# A nanobody against a VapC family toxin

The target was a VapC family toxin from a Bacteroidota type II toxin-antitoxin system: MNKKYILDTCIMLHIVRDSDVWKCVDLEFKPFTDPNEAFLAFVSVGEVLSLAKQLRWKEKKIRRLEEAINKLTILEMTRETISHYVEIDFYSQGKSEDQPLPPGMTARNMSKNDLWIAATAVEVNAEIITTDKDFSHLDKVFCKVHYVDIKNLPK

The starting binder was a nanobody: QVQLQESGGGLVQAGGSLRLSCAASGSTFGIFSMGWYRQAPGKEREFVATIIITGSTNYADSVKGRFTISRDNAKNTVYLQMNSLKPEDTAVYYCAVEEEPDDDDVPGEIYWGQGTQVTVSS

The two are predicted to dock like this:
């Protein structure tokens, strides 16, 4: 079955670190394995490169990053992406009368990069893989969200 | 060597609030994750909360909704806002940080603070 996944910035860090989080994501979703497609939002490229510099990554990790990016389709922002961004932000702040937040969920100001990631996912009908609960209110409303709980991973 | 300076502990009545701080210095590499663990008398040290460099957080079930972790990457400082405190939260709270490993050392080294006492009276 062909699945489309968009990876958030945090998942990219785990790929480069070859962490247990990445190993679990890879086993469960196989995002880089045909016929699945893996995407990265354009804003996430900038975010990852900034974090690589802050973390002082050396040649081996930079090479792993380059290899991971080569397996991904990088999605640029378009005017359609802007439309999704506006609707997601309005909904997330609890301001939409037509799409109220699910019971038990709290309104939030999503980070700007997370808004762009979500808008990109909606535009291309991709499922979000993330370790960040800030996407949870979008699940089954705007797109499918796969939250990876890092505290419950096998050792 | 990474050095950790913890502050903000103390005595508080049940239902009260405290804010813990932990500043990291002396890191040769970046700091990937920062977090808090706690140890009550006669019990094993237990996980409380973590936050990684992207801002992604995780919490123990016993503190969800009451505690909020945050970090300031410019200051290499992690905070734990503890609200609605219960006597069961009484423990020594330890700051922990994971330094980003070099290309050949994964996972990186974990450094621990000396701990700060939090006491919640009934």
């Amino acid at each position: 079955m062909n699945k489309k996944y968009i990876l958030d910035t945090c998942i990219m860090l785990h790929i480069v670190r070859d962490s247990d989080v990445w190993k679990c994501v890879d086993l469960e979703f196989k995002p880089f394995t045909d016929p699945n497609e893996a995407f990265l939002a354009f804003v996430s490229v900038g975010e990852v490169l900034s974090l690589a510099k802050q973390l002082r990554w050396k040649e081996k990790k930079i090479r792993r990053l380059e290899e991971a990016i080569n397996k991904l389709t990088i999605l640029e922002m378009t005017r359609e992406t802007i439309s999704h961004y506006v609707e997601i932000d309005f909904y997330s702040q609890g301001k939409s009368e037509d799409q109220p937040l699910p019971p038990g969920m709290t309104a939030r100001n999503m980070s700007k990069n997370d808004l762009w990631i979500a808008a990109t996912a909606v535009e291309v009908n991709a499922e979000i893989i993330t370790t960040d609960k800030d996407f949870s209110h979008l699940d089954k409303v705007f797109c499918k969200v796969h939250y990876v709980d890092i505290k419950n991973l096998p050792k | 060597q990474v050095q950790l300076q913890e502050s903000g502990g103390g005595l508080v009545q049940a239902g009260g609030s405290l804010r813990l701080s932990c500043a990291a210095s002396g890191s040769t590499f970046g700091i990937f994750s920062m977090g808090w663990y706690r140890q009550a008398p006669g019990k094993e040290r237990e996980f409380v909360a973590t936050i990684i460099i992207t801002g992604s957080t995780n919490y123990a079930d016993s503190v969800k909704g009451r505690f909020t972790i945050s970090r300031d990457n410019a200051k290499n400082t992690v905070y734990l806002q503890m609200n609605s405190l219960k006597p069961e939260d009484t423990a020594v709270y330890y700051c922990a940080v994971e330094e980003e490993p070099d290309d050949d050392d994964v996972p990186g080294e974990i450094y621990w603070g000396q701990g700060t006492q939090v006491t919640v009276s009934s």

The target site combined a hydrophobic helical patch (L13, L51, L55), a basic rim (R17, K58, K60, K61), acidic E47 and D114, and loops around T131 and the C-terminus. Numbering is sequential along each chain rather than by an antibody scheme. All structures were computed, so every binding effect is a prediction, not a measurement. Each round mutated the template, the best binder so far.

## The helical patch and the CDR2 edge

In round 1, once G to D at position 30 and N to V at position 58 were introduced, the nanobody became a far weaker predicted binder. Its G30 had grazed target Q54 and L55, while its N58 had hydrogen-bonded to target Y147, which a valine side chain cannot do. The variant could not be placed reliably, leaving the cause uncertain, and the starting template remained.

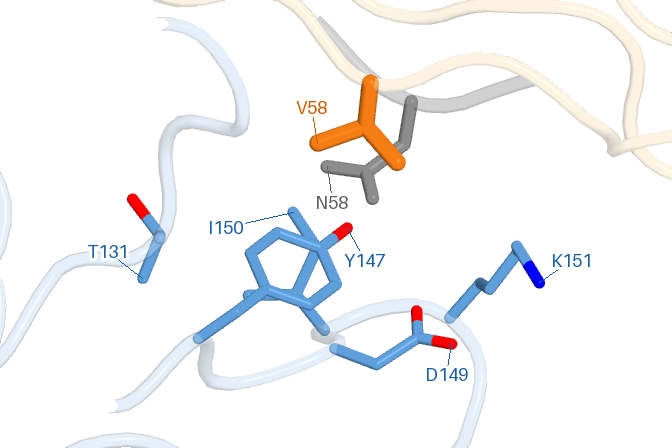
N to V at position 58 near target Y147 and I150, with the old side chain gray, the new one orange and target residues blue. Each close-up shows one of several predicted models, with close polar atoms joined by dashes; the text goes by what most predictions agree on, which may be fewer bonds.

Round 2 brought F to W at position 32 and T to K at position 54: a better predicted binder, and the new template. The larger ring kept the same target neighbors, L13, H14, R17 and L55. Threonine had rested on target C10 and L13, whereas lysine lay along T9 and L51 and formed salt bridges with E47 and D114. Fuller packing, charge pairing or both may have helped.

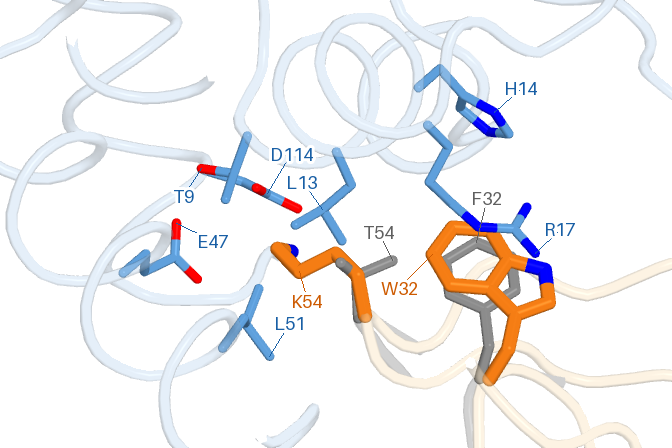
T to K at position 54 and F to W at position 32, with target L13, H14, E47 and D114.

Under round 3's W to A at position 32 and Y to H at position 59, predicted affinity fell steeply, and the template was kept. Alanine only brushed target R17 and L55, probably leaving the patch poorly covered. Histidine lacked the tyrosine's backbone hydrogen bond to target K151, and binder D61 lost its salt bridge there.

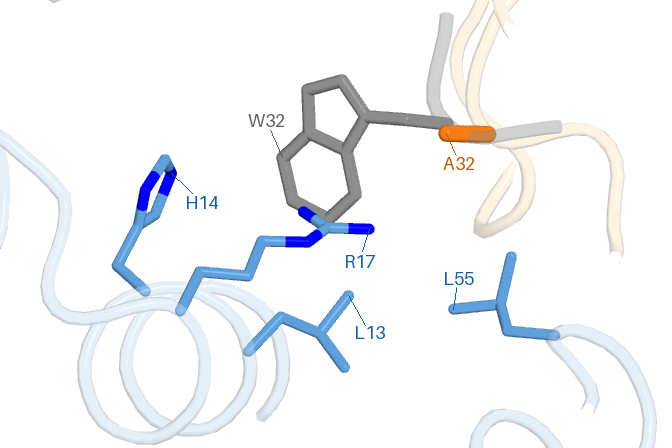
W to A at position 32, with target L13, H14, R17 and L55.

Once round 4 introduced F to N at position 29 and N to D at position 58, modeled binding tightened, and both were carried forward. Phenylalanine had scarcely reached target R56, but asparagine hydrogen-bonded to target K58, a plausible source of the gain. Binder D58 kept its predecessor's packing against target I150 and K151, though it brought negative charge near D149.

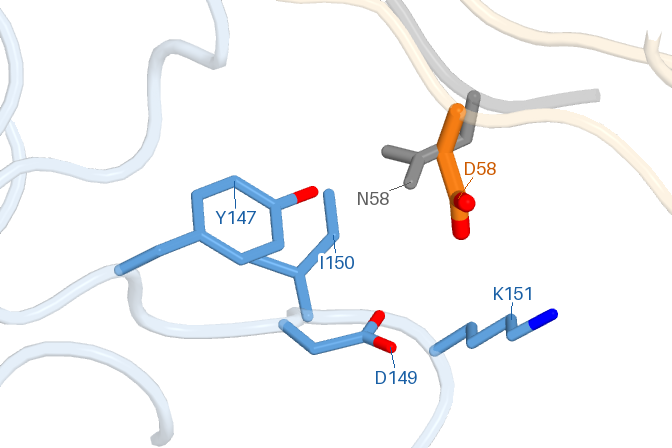
N to D at position 58, with target D149, I150 and K151.

Round 5 paired S to N at position 56 with Y to E at position 59: a better binder by prediction, which became the template. Asparagine preserved serine's hydrogen bond to target T131 and added packing against D132. Where tyrosine no longer held a steady contact, glutamate formed a salt bridge with target K133 and a backbone hydrogen bond to K151. Binder D58 also paired with K151, suggesting that acids suited these lysine-bearing loops.

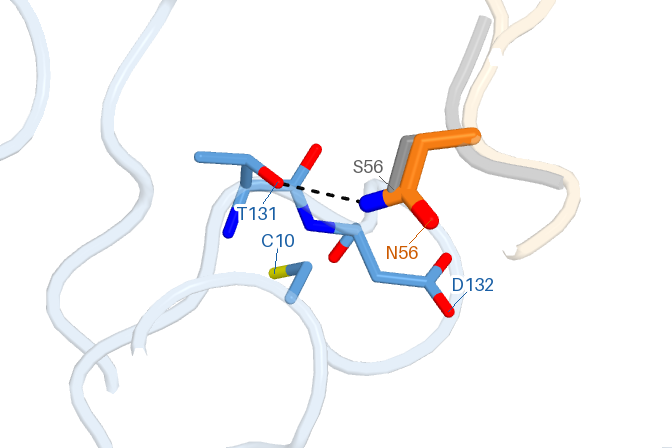
S to N at position 56, with target C10, T131 and D132.

## CDR1, CDR3 and the basic rim

Under W to Y at position 32 and D to E at position 102, in round 6, computed affinity went down, so neither was kept. Tyrosine still met target R17 and L55 but left L13 and H14. The longer glutamate turned a glancing contact with target K58 into a salt bridge, while binder N29 lost its hydrogen bond there and binder K54 its bridge to target E47. The losses apparently outweighed the gain.

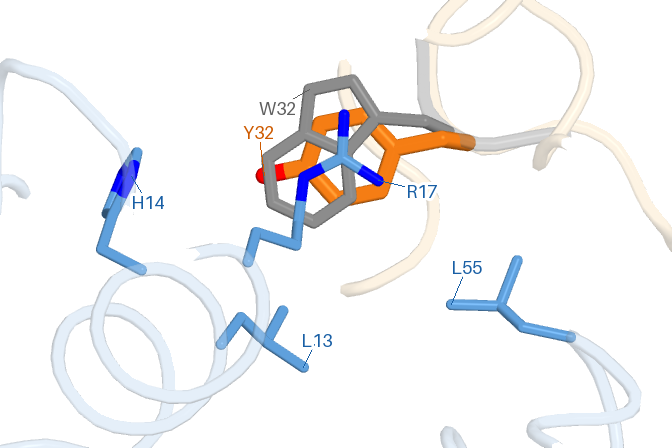
W to Y at position 32, with target L13, H14, R17 and L55.

Once round 7 introduced G to A at position 30, D to S at position 104 and D to E at position 105, predicted binding became far weaker, and the template stood. Alanine leaned on target L55 but lacked glycine's backbone-to-backbone hydrogen bond with it, perhaps because that geometry needed glycine's flexibility. Position 104 lost a faint contact with target K60, and position 105, though still acidic, lost salt bridges to target K60 and R64.

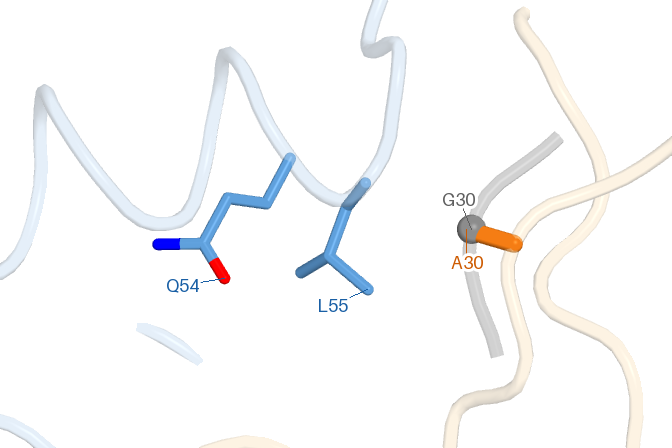
G to A at position 30, with target Q54 and L55.

Round 8 combined N to R at position 29, E to I at position 98 and E to V at position 100: a far worse predicted binder, which was set aside. Arginine gave up the hydrogen bond to target K58. Both glutamates had paired with target R17, and binder E100 had also bridged to target K61 and hydrogen-bonded to W57. Their nonpolar replacements made only marginal contacts, presumably leaving the rim short of charge partners.

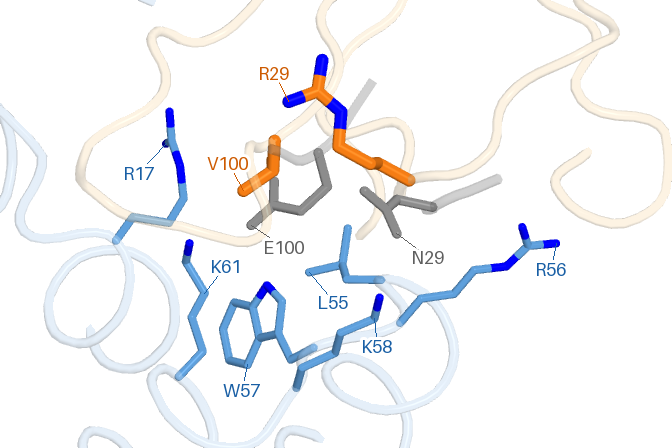
E to V at position 100 and N to R at position 29, with target R17, W57, K58 and K61.

## From the C-terminal tail to the rim

Under round 9's S to G at position 33, T to W at position 50 and D to F at position 104, predicted affinity went up, giving a new template. Position 33 made no steady contact before or after. Unlike threonine, tryptophan reached target L153 and P154, and binder Y37 and F47 joined it on this tail. Phenylalanine replaced a faint contact with target K60 by packing against R17, D18 and R64. Either ring may have helped by burying more surface.

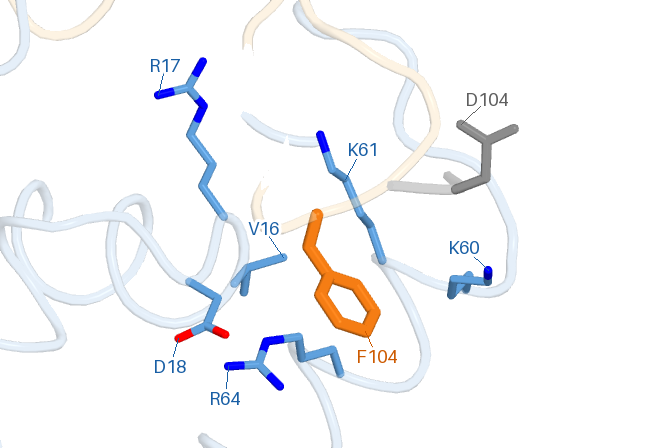
D to F at position 104 near target R17, D18 and R64, with the old binder laid onto the new pose.

Once N to Y at position 29 and E to Y at position 98 were introduced in round 10, modeled binding weakened, and both were dropped. The hydrogen bond from position 29 to target K58 vanished again. Binder Y98 traded the salt bridge with target R17 for packing against P154, possibly displacing binder Y37, which lost its hold there.

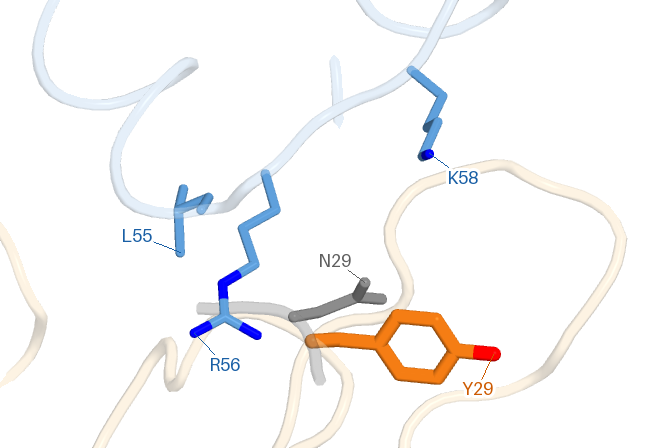
N to Y at position 29, with target L55, R56 and K58.

Round 11 tried G to R at position 30 and W to I at position 32: a much worse binder in the models, leaving the template unchanged. Arginine lost the backbone hydrogen bond to target L55 and put positive charge beside K61. Isoleucine retained contact with target R17 and L55 but seemed too small to reach L13 and H14.

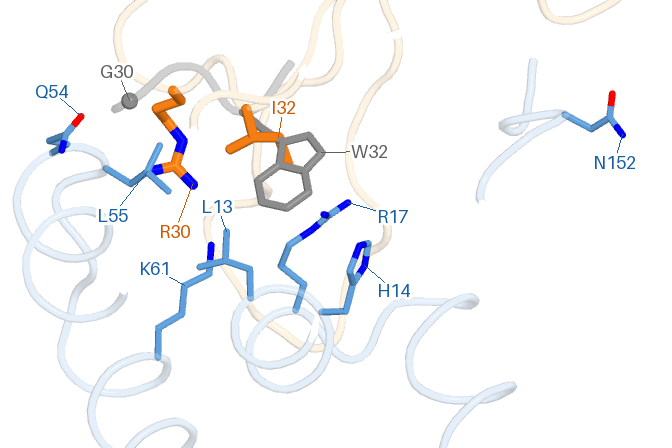
W to I at position 32 and G to R at position 30, with target L13, H14, L55 and K61.

Under I to Y at position 31 and E to R at position 100, in round 12, expected affinity dropped sharply, and neither was retained. Binder I31 had only skimmed target L55, whereas binder E100 had paired with target R17 and K61. Repulsion of the arginine was a likely cause, though no dependable pose emerged to support it.

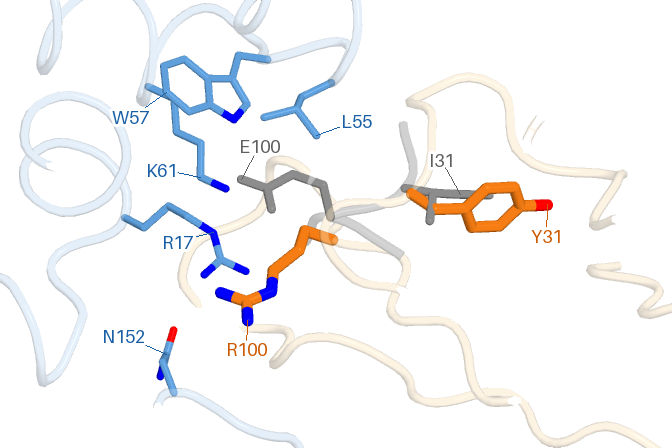
E to R at position 100 and I to Y at position 31, laid onto the template's pose near target R17, L55 and K61.

## CDR2's polar partners and the flanks of CDR3

Once round 13 introduced K to D at position 54, D to Y at position 58 and I to L at position 110, the nanobody became a far weaker predicted binder, and the template stayed. The old residues had respectively paired with target E47, paired with K151 and rested against P154. The variant's placement was uncertain, but an acid facing E47 and the removal of K151's partner could both have hurt.

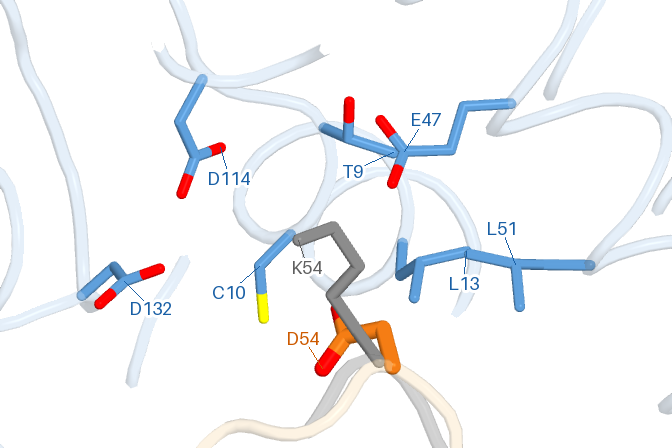
K to D at position 54, laid onto the template's pose near target E47, D114 and D132.

Round 14 made N to D at position 56 and D to S at position 58: essentially no change in predicted binding, and no new template. Aspartate still hydrogen-bonded to target T131 and gained a bond to D132's backbone, but sat near the like charges of D8 and D132. Serine exchanged the salt bridge with target K151 for a hydrogen bond to D149, removing a like-charge pairing. These effects may have canceled.

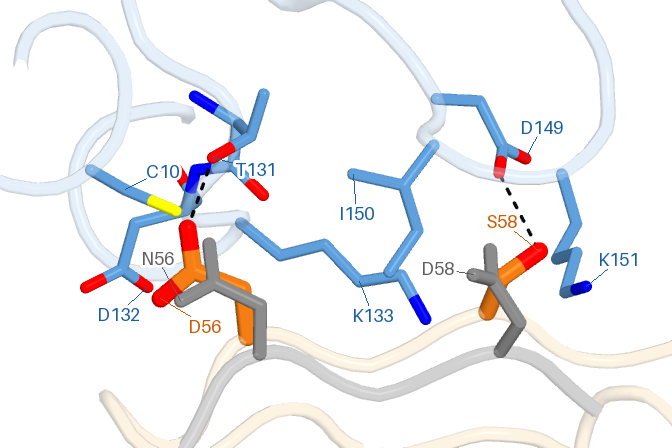
N to D at position 56 and D to S at position 58, with target T131, D132, D149 and K151.

Under round 15's N to R at position 56 and F to Y at position 104, computed affinity held about steady, and the template was retained. Arginine kept a hydrogen bond to target T131's backbone and paired with D149, while binder E59 lost its bridge to target K133. Tyrosine still lay against target R17 and R64, touching K60 instead of D18, which suggested that either ring could serve.

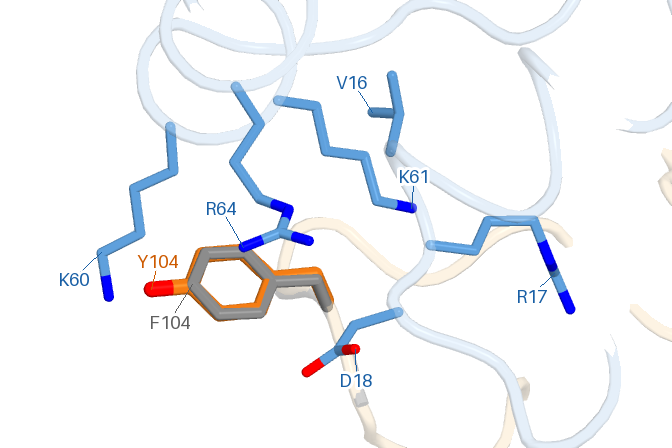
F to Y at position 104, with target R17, D18, K60 and R64.

## The whole interface

The best design, from round 9, had a confidently modeled interface and was predicted to bind far better than the start: QVQLQESGGGLVQAGGSLRLSCAASGSTNGIWGMGWYRQAPGKEREFVAWIIIKGNTDEADSVKGRFTISRDNAKNTVYLQMNSLKPEDTAVYYCAVEEEPDDFDVPGEIYWGQGTQVTVSS

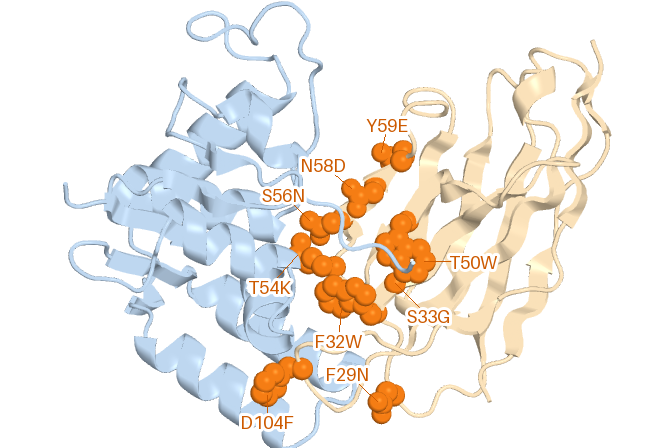
The final complex, with the target pale blue, the binder pale orange and side chains that differ from the start as orange spheres.

Because mutations always came in groups, each position's role remained an inference. On the helical patch, the predictions favored a broad tryptophan at binder position 32, glycine at 30 and a lysine at 54 reaching target E47. Along the basic rim they favored asparagine at 29, glutamates at 98 and 100, aspartate at 105 and an aromatic ring at 104. Against the loops and tail they favored glutamate at 59 and tryptophan at 50, supported by binder Y37 and F47, while 56 and 58 tolerated more than one polar side chain.

The predictions disfavored designs that shrank position 32, added a side chain at 30, put bulk at 29 or a hydrophobic residue at 58, removed the acids at 98 and 100, or reversed the charge at 54 or 100.